The target is a 56B-like ribbon-helix-helix domain-containing protein from Nostocaceae.

Target sequence: MTVANNEITEFTVVKGTIPKSLKIQFKVFCVKKNLEMSEVLETLIKQWIQTGATIPQLSSHLVQDELEEIKGYIPKNLKYQFKVLCKQKQVTMRSVLYALITKLMEKDSFRE

Starting nanobody, numbered sequentially along the chain: EVQLVESGGGVVQPGRSLRLSCAASGFPIEYRYMHWVRQAPGKGLEWIGNIYFLGVTDYNPSLKSLVTISRDDSTNTLYLQMNSLRAEDTAIYYCAKSSPGGSTSSNIGLLPYWGKGTLVTVSS

Structure prediction before any mutation:
């Protein structure tokens, strides 16, 4: 018998800004793997934190097509950790999310 | 059909290490939360931790320094490494699979798929 924790996880929004083509790729990936977009965003942030929160490196230049908003709902405590680390490293949450989604889609296309 | 088969249990001396395996079939473990849970004699279920997509792990804080969860996606196998084993680590160890939807340890009673477990006895 598990004893459920009395704590209730509060969720909050996290937003990114990514190219339209990347957003389409990301949504298709989520559907194909039967993953919820919010779960993937949460997991990307957790992975970033767990692996040392290194500033993501993008090799490409500026935006290639129109930027669109993407959002997800993640635990409030996780967003706080993410925000603090971003401030410490002098990057924005949006720029890190963009980089993390880009890296994920690069890995996915290589494996297909 | 989802199947989970634990192995690697047995009798082990205190202070030793042991690695348990969970062979999964019917789904790729890479994209699901996979959990380890144990039940000591006469006790309730105790969540050990999980591993998820991208290798992200989460652990019961009381066990975090003693265990490591990993997996091998090519063999579809989940692992639990346990170190510095003590008599109180004697238990049946289960692997379990979540439904989709990101969740933490708080709802282990809701996990829909379980293995039959493997017994670890730490004998002094």
């Amino acid at each position: 018998m598990t004893v459920a924790n009395n704590e209730i996880t509060e969720f909050t929004v996290v937003k990114g800004t990514i190219p339209k083509s990347l957003k389409i790729q990301f949504k298709v990936f989520c559907v194909k793997k039967n993953l919820e977009m919010s779960e993937v965003l949460e997991t990307l942030i957790k992975q970033w934190i767990q692996t040392g929160a290194t500033i993501p490196q993008l090799s490409s230049h500026l935006v290639q097509d129109e930027l669109e908003e993407i959002k997800g709902y993640i635990p409030k405590n996780l967003k706080y950790q993410f925000k603090v680390l971003c401030k410490q490293k002098q990057v924005t949450m949006r720029s890190v999310l963009y980089a993390l989604i880009t890296k994920l889609m690069e890995k996915d296309s290589f494996r297909e | 059909e989802v199947q989970l088969v634990e192995s690697g249990g047995g009798v082990v001396q205190p202070g030793r290490s042991l690695r348990l395996s969970c062979a999964a079939s019917g789904f790729p473990i890479e994209y699901r939360y996979m959990h380890w849970v144990r039940q000591a004699p006469g006790k309730g279920l105790e969540w050990i931790g999980n591993i998820y997509f991208l290798g992200v792990t989460d652990y019961n804080p009381s066990l975090k320094s003693l265990v490591t969860i990993s997996r091998d996606d090519s063999t579809n196998t989940l692992y639990l490494q346990m170190n510095s084993l003590r008599a109180e680590d004697t238990a049946i160890y289960y692997c379990a699979k979540s439904s989709p939807g990101g969740s933490t340890s708080s709802n282990i009673g809701l996990l829909p798929y379980w293995g039959k477990g493997t017994l670890v006895t730490v004998s002094s």

All structures and binding outcomes here are computed predictions, not measurements.

## Candidate 1: Y52N and G102S

The binder takes Y52N and G102S, and its predicted grip on the target loosens sharply. In the starting design, Tyr52 in CDR2 hydrogen-bonds to target Glu39 and rests against Thr43, while the binder's Gly102 in CDR3 only grazes Glu39. The variant cannot be placed reliably. Losing the aromatic ring is the likelier cause, though the swaps are not separated. The starting sequence remains the working design.

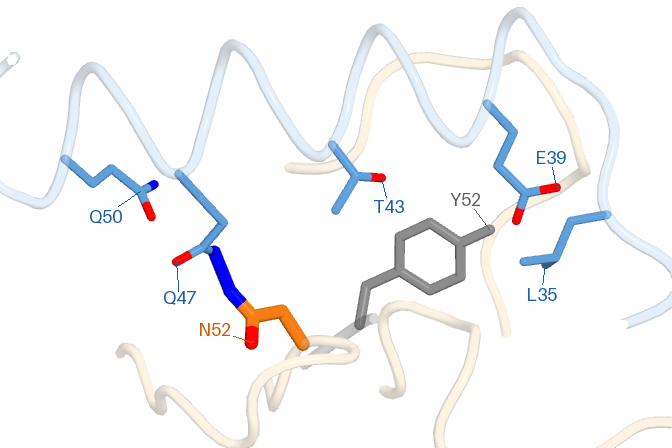
Y52N near target Leu35, Glu39 and Thr43, with the old side chain gray, the new one orange and target residues blue. In every panel, a dashed line is a polar contact in that particular model; only those that persist from model to model count as bonds in the text.

## Candidate 2: Y31S and L54V

Predicted affinity for the Y31S and L54V variant goes down, so neither swap is kept. Tyr31 in CDR1 lies against target Lys33 and Leu35. The binder's Leu54 in CDR2 meets target Thr43, Leu44 and Gln47, and its backbone hydrogen-bonds to that glutamine. Both replacements are smaller and probably cover less surface, but there is no dependable pose to confirm it.

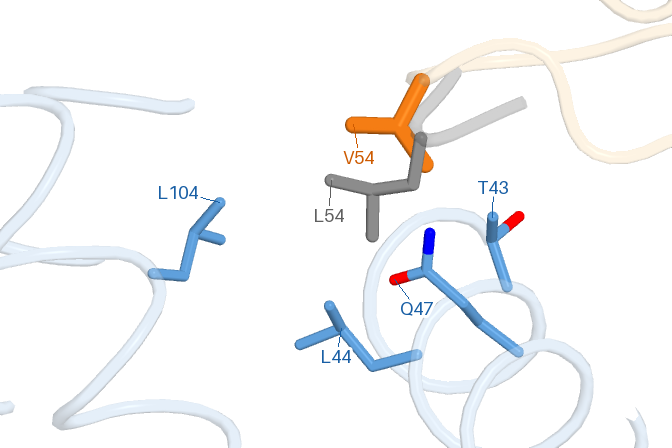
L54V among target Thr43, Leu44, Gln47 and Leu104.

## Candidate 3: G101E and G109Q

G101E with G109Q seems neutral for predicted binding. In CDR3, Gly101 just brushes target Glu39, and the binder's Gly109 makes no lasting contact. Neither replacement engages the target, which would explain why the added bulk and charge matter so little. The working design is unchanged.

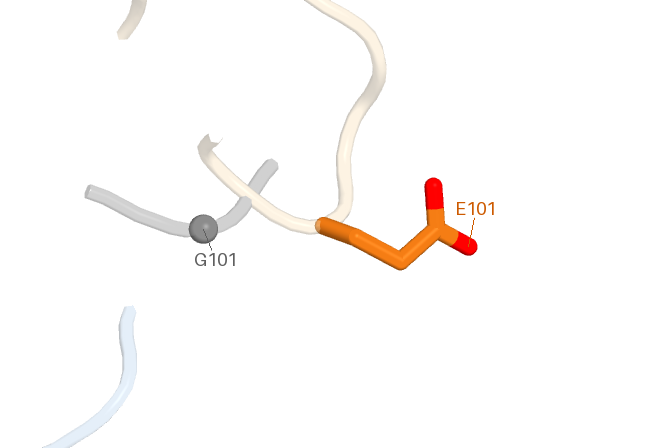
G101E, with the old binder laid onto the new pose and no target residue close enough to draw.

## Candidate 4: I108H and G109Q

In the I108H and G109Q variant, modelled recognition of the target is about the same. Neither CDR3 position had a steady partner before. Now the pose shifts: His108 meets target Asn5, Gln109 skims target Val3, and the binder's Thr104 reaches target Phe11. These contacts bring no evident benefit, and the swaps are left behind.

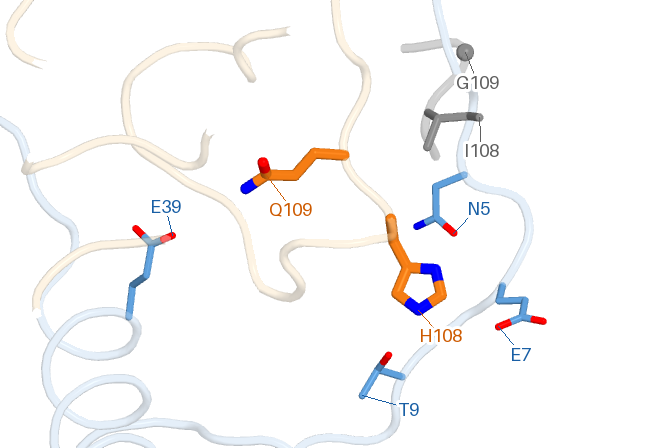
I108H and G109Q near target Asn5, Glu7, Thr9 and Glu39, with the old binder laid onto the new pose.

## Candidate 5: R32L

R32L alters CDR1, and the binder's computed hold becomes far weaker. Arg32 donates a hydrogen bond to the backbone of target Lys33, which a leucine side chain cannot do. The variant has no convincing pose, suggesting that this polar contact helps position the loop. Arg32 stays.

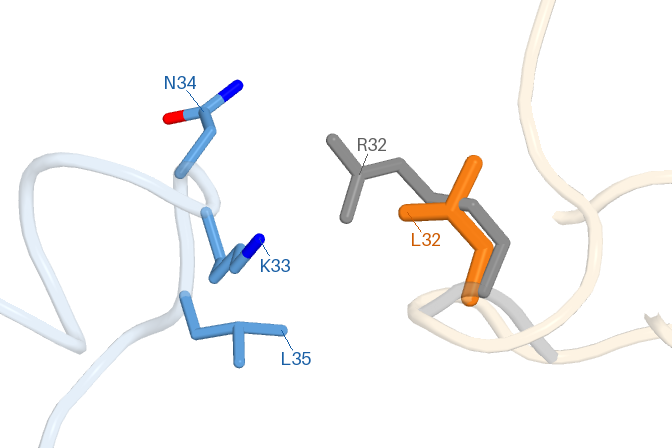
R32L beside target Lys33, Asn34 and Leu35, with the variant laid onto the earlier design's pose.

## Candidate 6: E30S and L54D

With E30S and L54D, expected affinity falls steeply, and both are discarded. Serine cannot reproduce the salt bridge from Glu30 in CDR1 to target Arg111. Aspartate at binder position 54 would put a charge where leucine lay against a target helix. Either could be costly, and the modelled complex is too uncertain to say more.

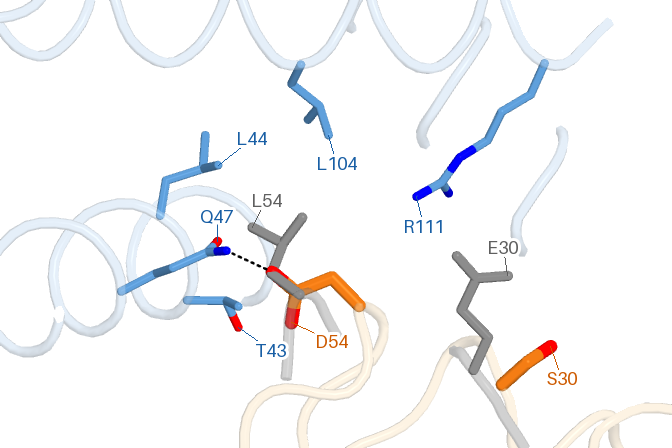
L54D and E30S with target Thr43, Leu44, Gln47, Leu104 and Arg111.

## Candidate 7: L54H

L54H alone seems to hurt predicted binding badly. Leucine's contacts with target Thr43, Leu44 and Gln47 give way to a complex with no well-defined arrangement. A flat, polar imidazole is presumably a poor substitute for a branched hydrocarbon here, and the working design keeps Leu54.

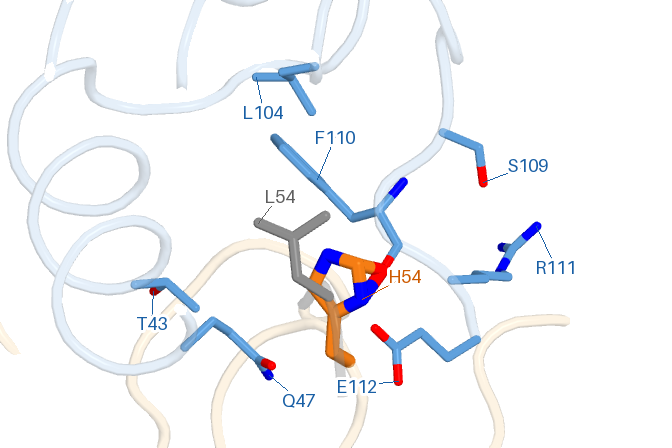
L54H near target Thr43, Gln47, Leu104 and the stretch from Ser109 to Glu112.

## Candidate 8: R32Q and Y52D

In the R32Q and Y52D variant, computed recognition is much poorer, with no trustworthy pose. Glutamine may be too short to reach the backbone of target Lys33 as Arg32 does. Aspartate removes the ring of the binder's Tyr52 and would bring a negative charge near target Glu39. Neither swap goes forward.

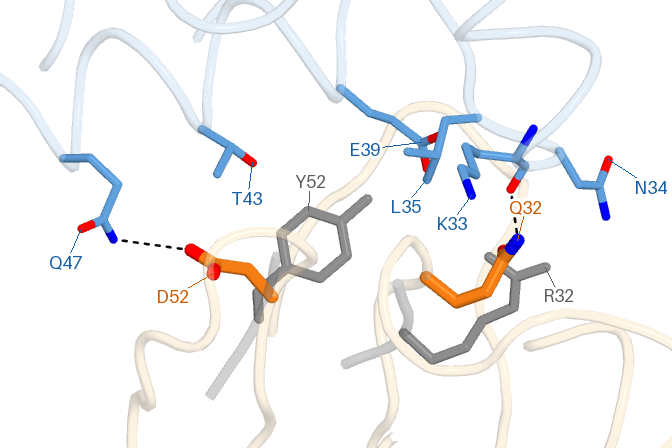
Y52D and R32Q with target Lys33, Asn34, Leu35, Glu39 and Thr43.

## Candidate 9: F53Y and G101H

F53Y and G101H leave the binder's predicted grip much as it was. Phe53 in CDR2 sits against target Phe29, Thr43 and Leu104, and tyrosine holds a similar place, exchanging Thr43 for Leu35. The binder's His101 touches and hydrogen-bonds to target Glu36, where glycine only brushed Glu39. The extra bond yields no net gain for the pair, which is not adopted.

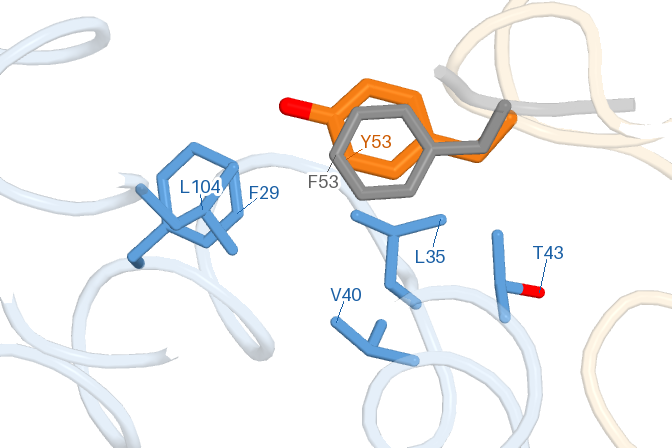
F53Y among target Phe29, Leu35, Val40, Thr43 and Leu104.

## Candidate 10: F53L and G102V

Modelled affinity for the F53L and G102V variant drops a long way. Leucine may fit the patch around target Phe29 and Leu104 less well than phenylalanine, or a branched valine may distort CDR3 near target Glu39. Without a reliable pose, both explanations remain open. The working design stands.

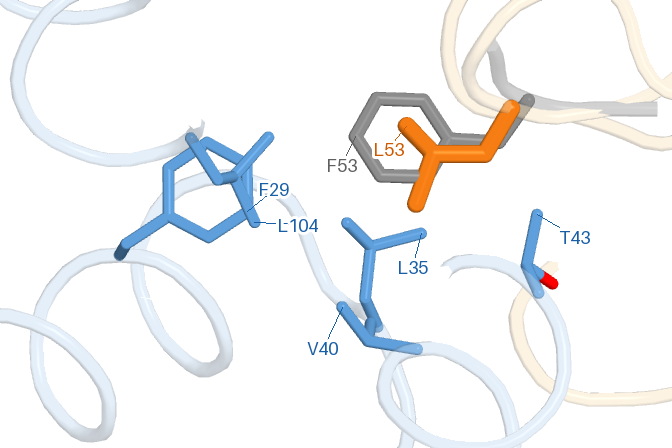
F53L facing target Phe29, Leu35, Val40, Thr43 and Leu104.

## Candidate 11: S103R

S103R seems to help predicted binding, and this variant becomes the working design. Ser103 in CDR3 had no stable partner. Arginine extends along target Phe11, Ser38 and Glu39, forms a salt bridge with Glu42 and hydrogen-bonds to the backbone of Tyr73. Its own backbone bonds to target Glu39. A long, positive side chain plausibly suits this acidic stretch of helix.

The pose also moves. The binder's Tyr33 and Tyr52 settle against target Glu39 and its Ile108 against target Asn5, while its Leu54 leaves target Leu44.

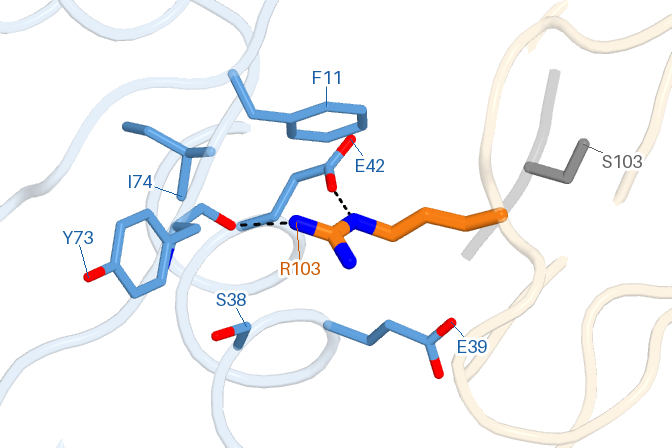
S103R with target Phe11, Ser38, Glu39, Glu42, Tyr73 and Ile74.

## Candidate 12: Y31I and S106I

In the Y31I and S106I variant, predicted recognition is poorer, so both swaps are dropped. Ile31 keeps tyrosine's contact with target Leu35 but loses Lys33. In CDR3, Ile106 leans on target Asn5, which serine only skimmed. The binder's Phe53 regains target Thr43, but Glu30 loses its salt bridge and Arg103 its backbone bond to target Glu39. Those losses appear to outweigh the new packing.

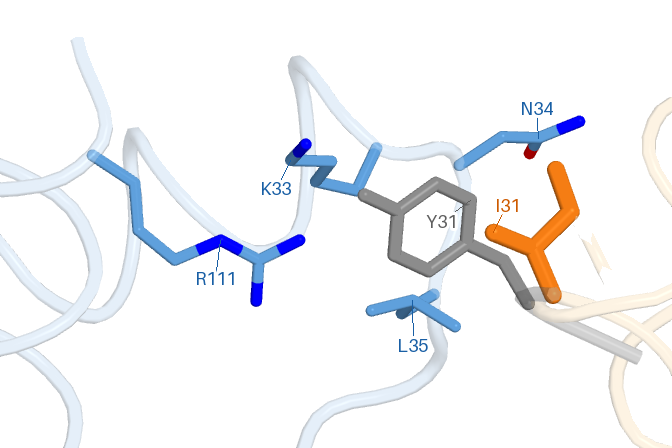
Y31I beside target Lys33, Asn34, Leu35 and Arg111.

## Candidate 13: Y33G and F53Y

The binder receives Y33G and F53Y, and its modelled hold weakens. Tyr53 keeps phenylalanine's partners, but Gly33 in CDR1 gives up contact with target Glu39. The binder's Tyr52 also loses target Glu39 and Thr43, although its Tyr31 and Leu54 gain hydrogen bonds. Since F53Y was tolerated in candidate 9, suspicion falls on removing Tyr33, whose ring may support Tyr52. Neither swap is kept.

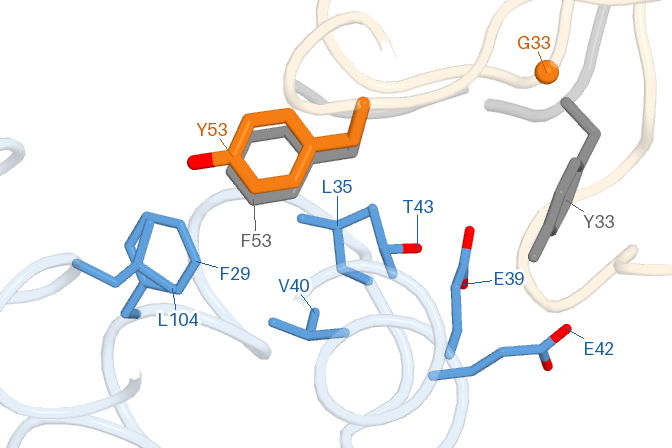
F53Y and Y33G with target Phe29, Leu35, Glu39, Thr43 and Leu104.

## Candidate 14: Y52F and F53M

Predicted affinity for the Y52F and F53M variant goes up, and both swaps enter the working design. Phe52 loses the hydrogen bond to target Glu39 but still lies against Glu39 and Thr43 and adds Leu35, so the hydroxyl looks dispensable. The binder's Met53 retains target Phe29 and Leu104 and exchanges Leu35 for Val40 and Thr43. A flexible chain may follow this hydrophobic surface better than a ring, though the credit belongs to the pair.

Nearby, the binder's Tyr31 reaches target Phe29 and its Arg32 recovers the bond to target Lys33. Its Tyr33 and Gly101 let go of target Glu39.

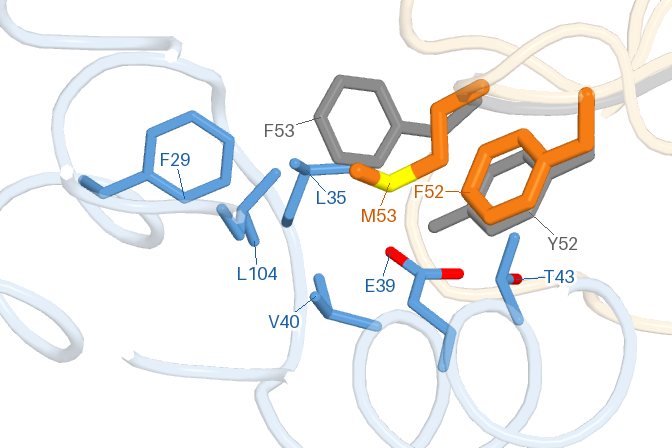
F53M and Y52F against target Phe29, Leu35, Glu39, Val40, Thr43 and Leu104.

## Candidate 15: S105G

S105G looks neutral for computed binding and is not taken up here. Neither serine nor glycine at this CDR3 position makes a persistent contact. The binder's Met53 picks up target Leu35 and its Gly101 backbone bonds to target Glu39, without apparent advantage.

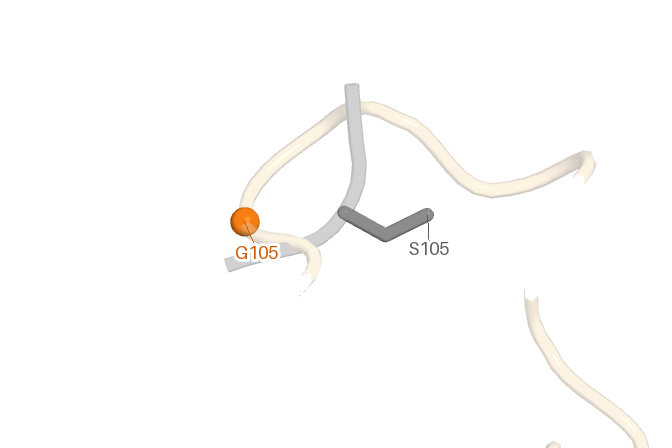
S105G, with the old binder laid onto the new pose and no target residue near enough to show.

## Candidate 16: L54Q

In the L54Q variant, predicted recognition is far poorer, and leucine stays. Gln54 preserves leucine's contact with target Gln47, adds a backbone hydrogen bond to it and also bonds to target Lys107. The contacts therefore do not explain the loss. One possibility is that stripping water from the amide costs more than these bonds repay, consistent with the other polar replacements here.

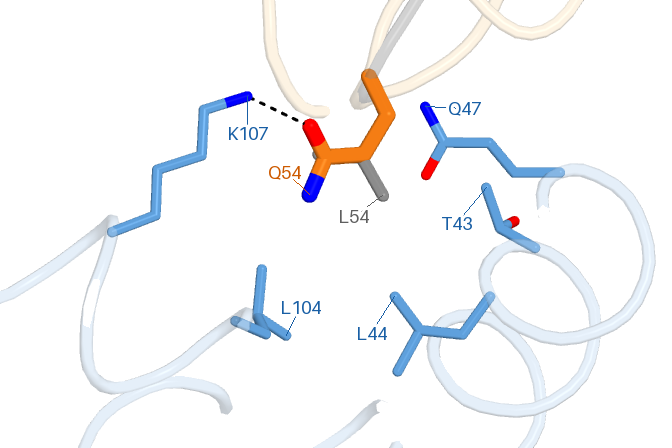
L54Q among target Thr43, Leu44, Gln47, Leu104 and Lys107.

## Candidate 17: Y31W and L54S

Y31W and L54S greatly loosen the binder's expected grip and are set aside. Trp31 keeps tyrosine's contacts with target Phe29, Lys33 and Leu35 but lacks its hydrogen bond to Arg111. Ser54 hardly reaches target Gln47, and the binder's Met53 loses target Phe29. The result fits a preference for leucine at position 54, although tryptophan may contribute.

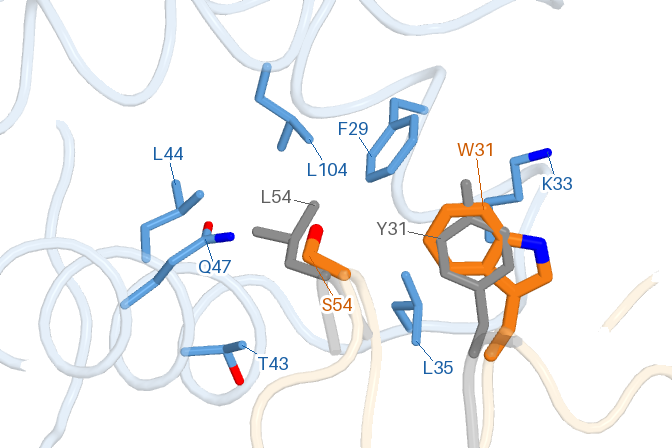
Y31W and L54S with target Phe29, Lys33, Leu35, Gln47 and Leu104.

## Candidate 18: G102R and S105G

Computed affinity rises with G102R and S105G, and both join the working design. Arg102 only grazes target Glu39, as glycine did, and binder position 105 still has no steady partner. Met53 gains target Leu35, but that also happened with S105G alone, which was neutral. This points to Arg102, alone or together with Gly105. Direct contacts do not account for the gain; longer-range attraction to the acidic helix might.

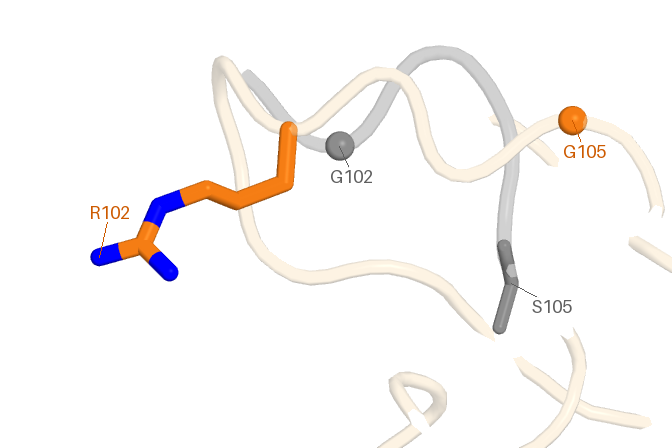
G102R and S105G, with no target residue close enough to draw.

## What this target wants

The best design in the series is candidate 18, carrying Y52F, F53M, G102R, S103R and S105G. It is predicted to bind far better than the start, with a confidently modelled interface.

Final sequence: EVQLVESGGGVVQPGRSLRLSCAASGFPIEYRYMHWVRQAPGKGLEWIGNIFMLGVTDYNPSLKSLVTISRDDSTNTLYLQMNSLRAEDTAIYYCAKSSPGRRTGSNIGLLPYWGKGTLVTVSS

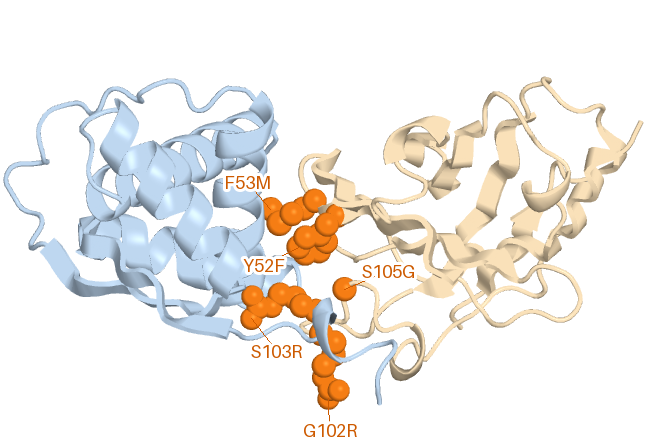
The whole final complex, with the target pale blue, the binder pale orange and side chains that differ from the start as orange spheres.

The predictions favor a hydrophobic CDR2. An aromatic ring at position 52 covers target Leu35, Glu39 and Thr43, and methionine at 53 fits among target Phe29, Leu35, Val40, Thr43 and Leu104. Leucine at 54, against target Gln47 and Leu104, ranks above every variant that replaces it. Further along, and untested by swaps, the binder's Val56 rests on the same helix as target Gln47, its Thr57 backbone bonds to target Gln50, and its Asp58 pairs with target Lys46.

Polar contacts flank this core. In CDR1, the favored arrangement has Glu30 and Tyr31 engaging target Arg111, the tyrosine ring covering target Phe29, Lys33 and Leu35, and arginine at 32 bonding to the target backbone at Lys33 and Asn34. In CDR3, the predictions favor arginine at 103 to reach target Glu42, and probably another at 102. Swaps at binder positions 101, 105, 108 and 109 appear to matter little.

The predictions argue against polar or charged residues at 54 and against replacing Arg32. With less certainty, because those swaps came in pairs, they also discourage removing the rings at 31, 33 and 52.